Researcher: What is the starting design, and how does it sit?

The target is a DUF1090 domain-containing protein from Halomonadaceae: MKRQWLGYLSLAAVWSVLPLQFSHAADVLCEDKTLNLRQQLEYAQTYDNQQRIRGLQRALQSIEKNCTNERVLAEAAEKVRESEEEVSERELELEHALRDGDEDKIQKRREKLAEEVRELEEHIQELHSLQHRLNE

The binder is a nanobody, numbered sequentially along its chain: QVQLVESGGGLVQPGGSLRLSCAASGSSFLGLAFGWYRQAPGEQRESVASMGLVNRTKYADSVKGRFTISRDNAKNTVALQMNSLKPEDTAVYYCHATHKVAPDQTDYWGQGTQVTVSS

Modeller: All structures and binding effects here are computed, so they are plausible guesses rather than measurements. The nanobody lies against a helical surface. In CDR1, L30 rests on target E121 and I124. In CDR2, L53 meets target V87, E91 and L113, and its backbone hydrogen-bonds to E91. Binder V54 covers target E84 and V87, while R56 hydrogen-bonds to target S88 and leans on L92. In CDR3, K100 forms salt bridges with target E91 and E95, and V101 touches target L113 and A114.

Researcher: What happens with L30V, L53V and V101N?

Modeller: Predicted binding is about the same, so the starting design remains the parent. Binder V30 keeps target E121 and I124 and adds L120. The shorter V53 loses target L113 but retains V87 and E91, and N101 touches the same residues as the valine it replaces.

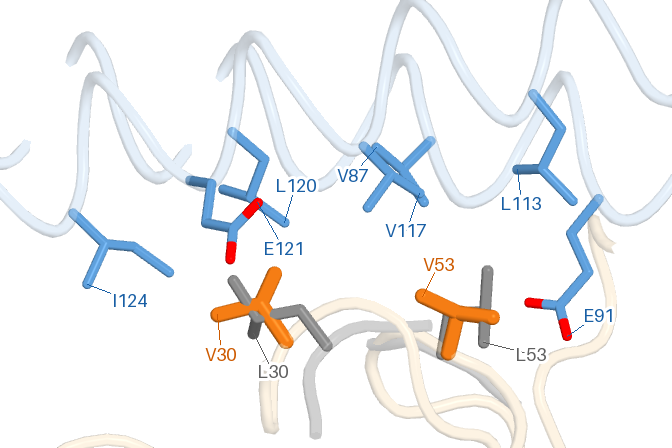
L53V and L30V near target V87, E91, L113, E121 and I124, with old side chains gray, new ones orange and target residues blue. In every panel, a dashed line is a polar contact in that particular model; some don't hold up in repeat predictions, and the text doesn't count them.

Researcher: And L53A with P103Q?

Modeller: This mutant is predicted to bind far worse, with no reliable placement on the target. Alanine removes most of the side chain that spans target V87 and L113. That seems the likelier cause, since binder P103 only grazes target R110, though losing proline could also loosen CDR3.

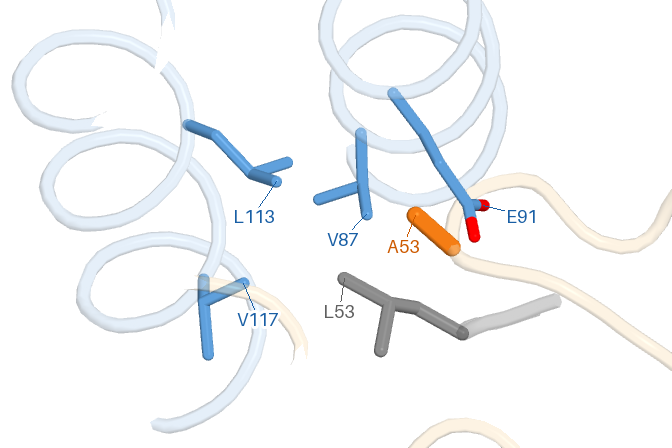
L53A laid onto the parent's pose, near target V87, E91 and L113.

Researcher: How about G52H, V101P and Q105D?

Modeller: They are predicted to bind far worse, and the docking becomes uncertain. Histidine adds bulk beside target E91, while proline constrains the backbone where binder V101 meets target L113 and A114. Either might disturb the fit. Binder Q105 has only a faint contact with target R110 to lose.

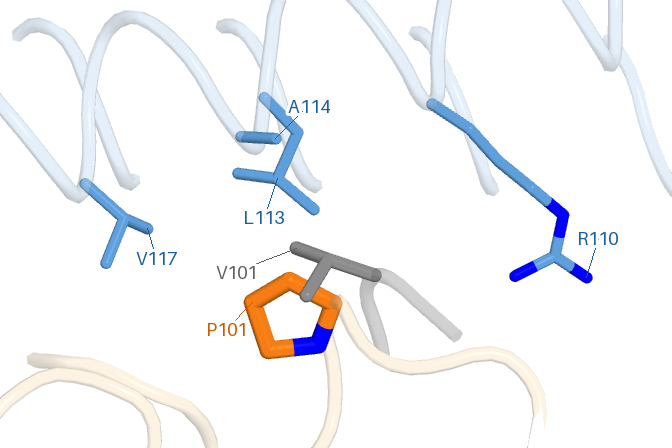
V101P near target R110, L113, A114 and V117.

Researcher: What do T98R and Q105G do?

Modeller: This pair is predicted to bind better and becomes the parent. Neither new residue touches the target steadily, but contacts appear elsewhere. Binder N55 hydrogen-bonds to target S88, and both the K100 backbone and P103 engage target R110. The swaps may let CDR3 settle differently, though neither can be credited alone.

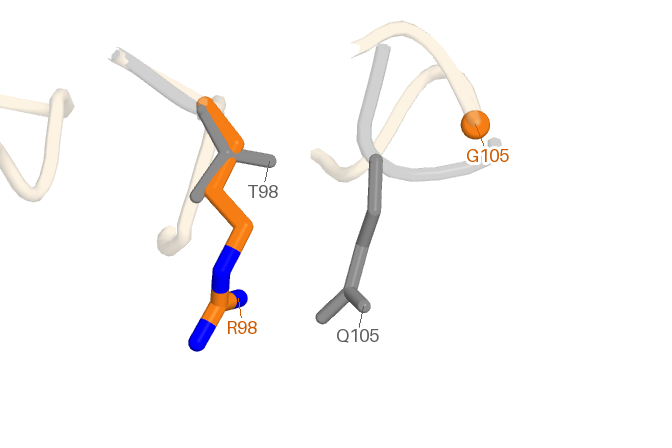
Q105G and T98R, with the old binder laid onto the new pose and no target residue close enough to draw.

Researcher: Suppose that parent takes G52R and N55L.

Modeller: It is predicted to bind far worse, without a dependable pose. Leucine cannot make the side-chain hydrogen bond that binder N55 can offer target S88. Arginine might seem to suit target E91, but there may be no room for it at binder position 52.

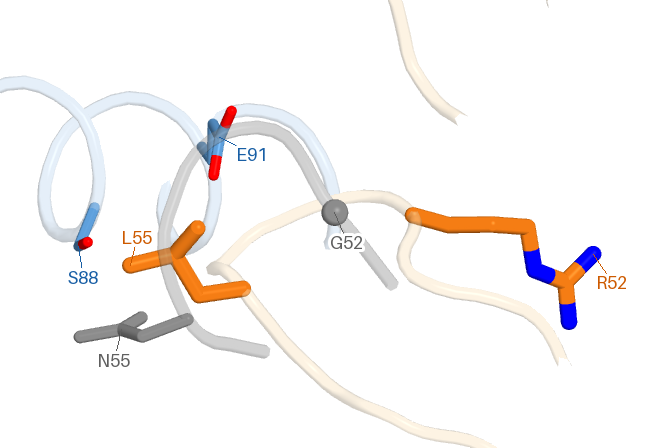
N55L and G52R near target S88 and E91.

Researcher: What about L30G, K100Y and V101T?

Modeller: The mutant is predicted to bind far worse and finds no convincing position. Glycine removes the side chain covering target L120, E121 and I124. Tyrosine gives up the salt bridges to target E91 and E95, and threonine brings a hydroxyl toward L113 and A114. Their separate effects are unclear.

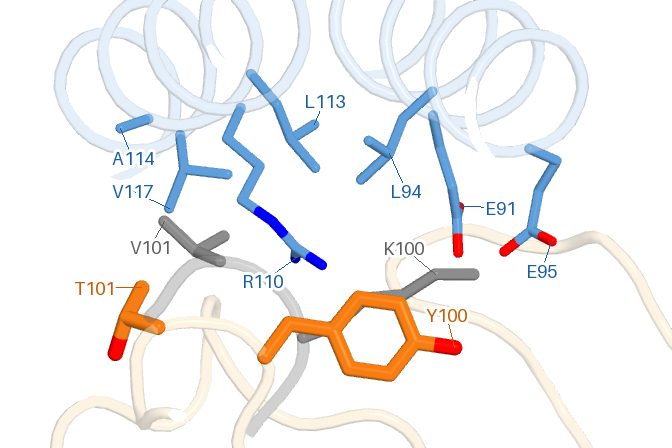
K100Y and V101T laid onto the parent's pose, near target E91, E95, L113 and A114.

Researcher: And V54H, V101G and P103E?

Modeller: Together they are predicted to bind far worse, leaving the complex ill-defined. Each replaces a nonpolar residue in contact: binder V54 with target E84 and V87, V101 with L113 and A114, and P103 with R110. Any attraction between the new glutamate and R110 apparently fails to compensate.

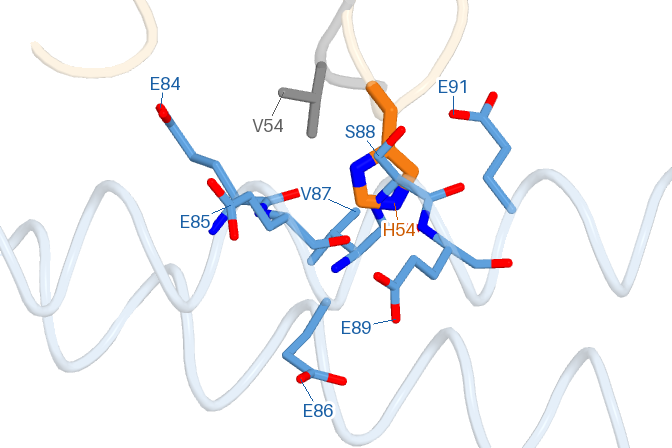
V54H laid onto the parent's pose, near target E84, V87 and S88.

Researcher: How do K58D, H99D and K100L fare?

Modeller: They are predicted to bind better, and all carry forward. Binder L100 gives up lysine's salt bridges but still lies against target E91, keeps the backbone bond to R110 and reaches L113. Binder R56 now pairs with target E95, so it may take over the charged role while leucine adds hydrophobic contact. Binder D99 brushes target R110 and D58 makes no steady contact, while the N55 hydrogen bond and close P103 contact lapse. No swap is isolated.

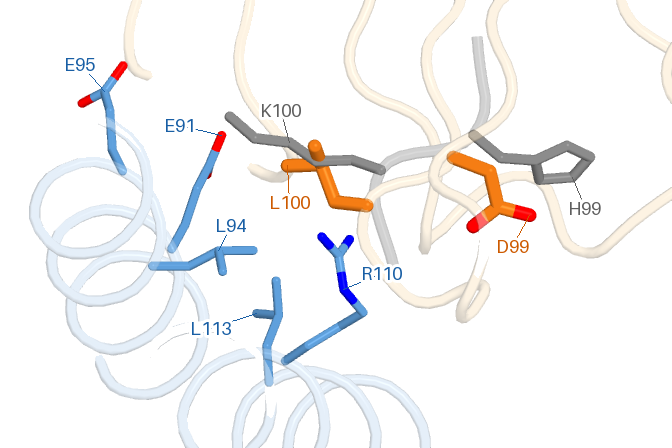
K100L and H99D near target E91, E95, R110 and L113.

Researcher: What comes of L53E with A102G?

Modeller: That mutant is predicted to bind far worse, and its placement is unresolved. Glutamate puts a negative charge beside target E91 and between hydrophobic V87 and L113, probably a poor match on both fronts. Binder A102 only skims target R110, although glycine could make the loop floppier.

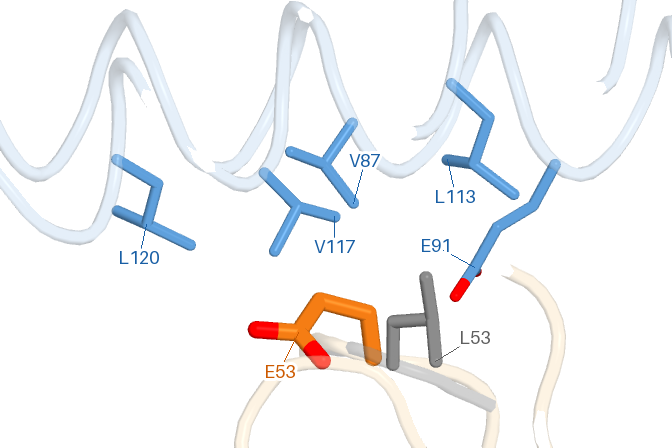
L53E near target V87, E91 and L113.

Researcher: And G52A, L53V and L100V?

Modeller: The combination is predicted to bind far worse, although it still docks. Binder V53 loses target L113, and V100 keeps L113 but loses E91 and the backbone bond to R110. Binder A52 hardly meets target E91, and R56 gains a hydrogen bond to target S88. L53V is tolerated in the first mutant, so the trouble may lie in the other swaps or in shortening both leucines together.

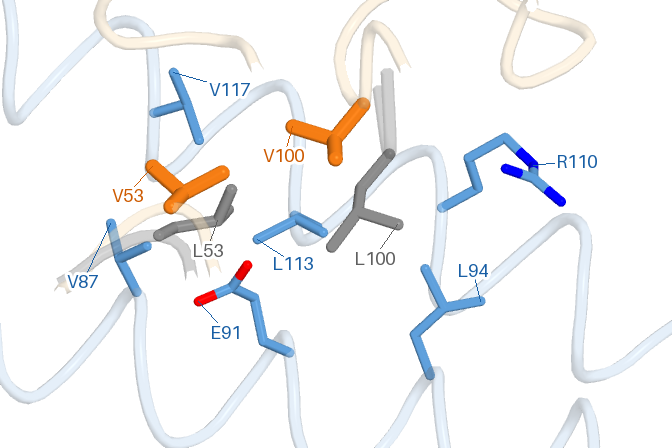
L53V and L100V near target V87, E91, R110 and L113.

Researcher: What about R56E, D99R and P103I?

Modeller: These are predicted to bind far worse, with no trustworthy arrangement. Binder R56 pairs with target E91 and E95, which should repel a glutamate. D99R likewise puts like charges together near target R110. Binder P103 has little contact to lose, so the charge reversals are the natural suspects.

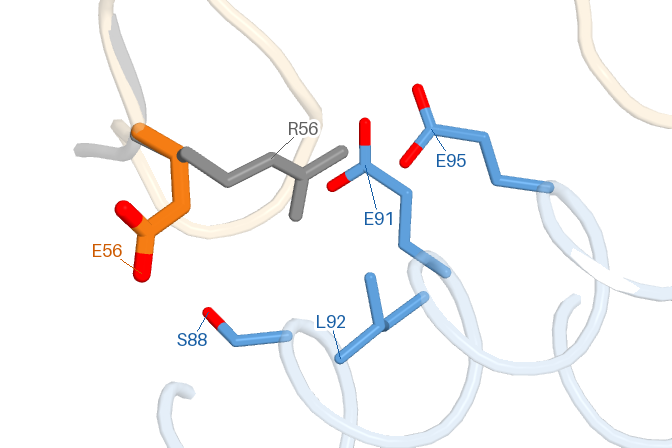
R56E laid onto the parent's pose, near target E91, L92 and E95.

Researcher: And G52S, R56N and L100H?

Modeller: This mutant is also predicted to bind far worse and lacks a clear pose. Neutral asparagine cannot keep the salt bridges to target E91 and E95. Histidine is more polar than the leucine facing target L113, and serine may crowd binder position 52.

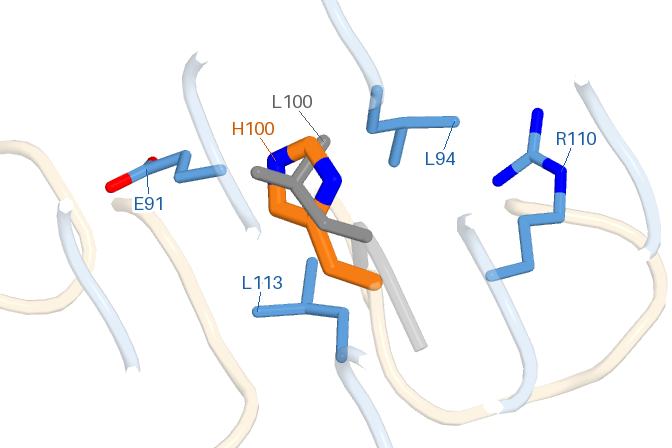
L100H near target E91, L94, R110 and L113.

Researcher: What if G52S comes with L100I instead?

Modeller: It is still predicted to bind far worse, with the docking in doubt even though binder R56 remains. Isoleucine is as hydrophobic as leucine but branches nearer the backbone, which may alter its fit against target E91 and L113. Binder G52 scarcely contacts the target, so any harm from serine may concern space or loop shape.

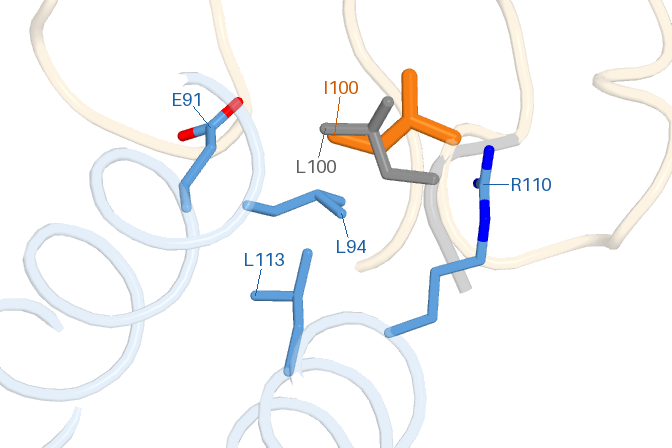
L100I near target E91, L94, R110 and L113.

Researcher: And L100I paired with R56K?

Modeller: That pair is predicted to bind worse. Binder I100 keeps target E91 and the backbone bond to R110 but loses L113. Binder K56 merely brushes target E95, so positive charge alone does not preserve arginine's salt bridges. Because this mutant docks with I100, G52S looks more suspect in the previous one.

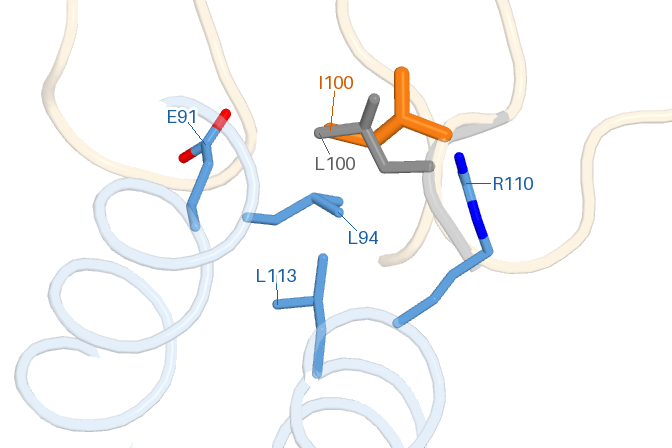
L100I with target E91, L94, R110 and L113 around it.

Researcher: What do S28N, N55D and G105L give?

Modeller: They are predicted to bind better, making this the new parent. Binder L105 lies against target L98 and R110, where glycine offers almost nothing. Binder L100 adds target L94, and the backbone bond to R110 shifts from L100 to V101. Binder N28 grazes target V117 instead of E121, and D55 has no steady contact. The broader hydrophobic coverage plausibly explains the gain, though G105L is not tested alone.

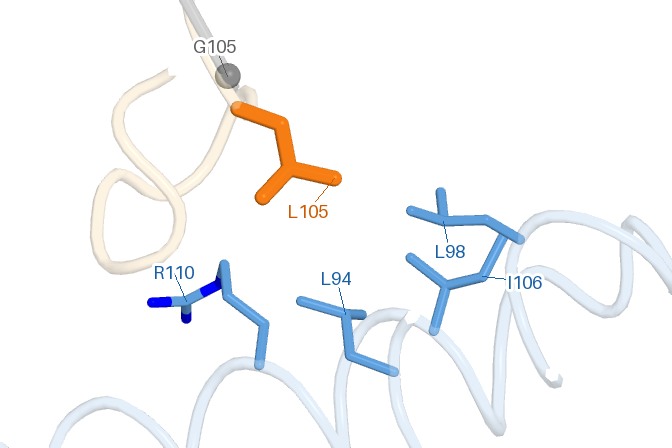
G105L near target L94, L98, I106 and R110.

Researcher: And G52Y with L53W?

Modeller: The mutant is predicted to bind far worse, despite new contacts. Binder Y52 meets target E91 and E95, W53 spreads over E84, V87, S88, E91 and L120, and L30 gains L120. But position 53 loses target L113 and its backbone bond to E91, binder V54 loses E84 and V87, and V101 loses V117. The large rings seem to displace a better-fitting arrangement.

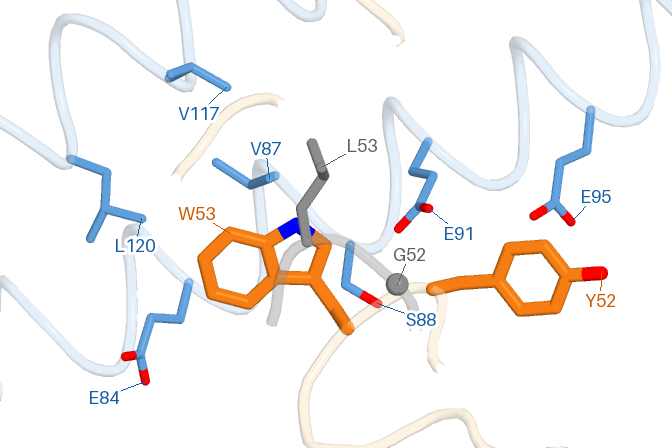
L53W and G52Y near target E84, V87, E91, E95 and L120.

Researcher: Which design comes out best overall?

Modeller: The one carrying S28N, N55D, K58D, T98R, H99D, K100L and Q105L, the last by way of glycine. It is predicted to bind far better than the start, with moderate confidence in the interface.

Its sequence is: QVQLVESGGGLVQPGGSLRLSCAASGSNFLGLAFGWYRQAPGEQRESVASMGLVDRTDYADSVKGRFTISRDNAKNTVALQMNSLKPEDTAVYYCHARDLVAPDLTDYWGQGTQVTVSS

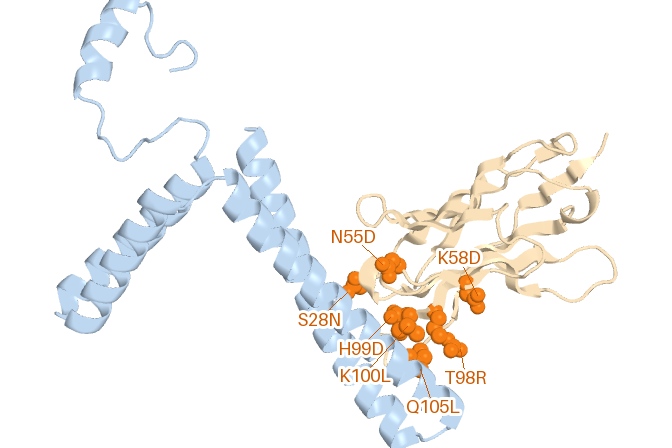
The final complex, with the target pale blue, the binder pale orange and side chains that differ from the start as orange spheres.

Researcher: So what does this target want from a binder?

Modeller: The predictions favor medium-sized hydrophobic side chains along its helices. Binder L53 covers target V87 and L113, L100 covers L94 and L113, and L105 reaches L98 and R110. Around them, binder L30 meets target I124, V54 meets V87, and V101 meets L113, A114 and V117. Arginine at binder position 56 suits target E91 and E95, and backbone hydrogen bonds to E91 and R110 complete the fit.

They disfavor alanine, glutamate or tryptophan at binder position 53, and replacing R56 or L100, even with similar residues. Glycine looks safest at 52, since every mutant replacing it is predicted to bind far worse. All these swaps come in combinations, so each preference remains an inference.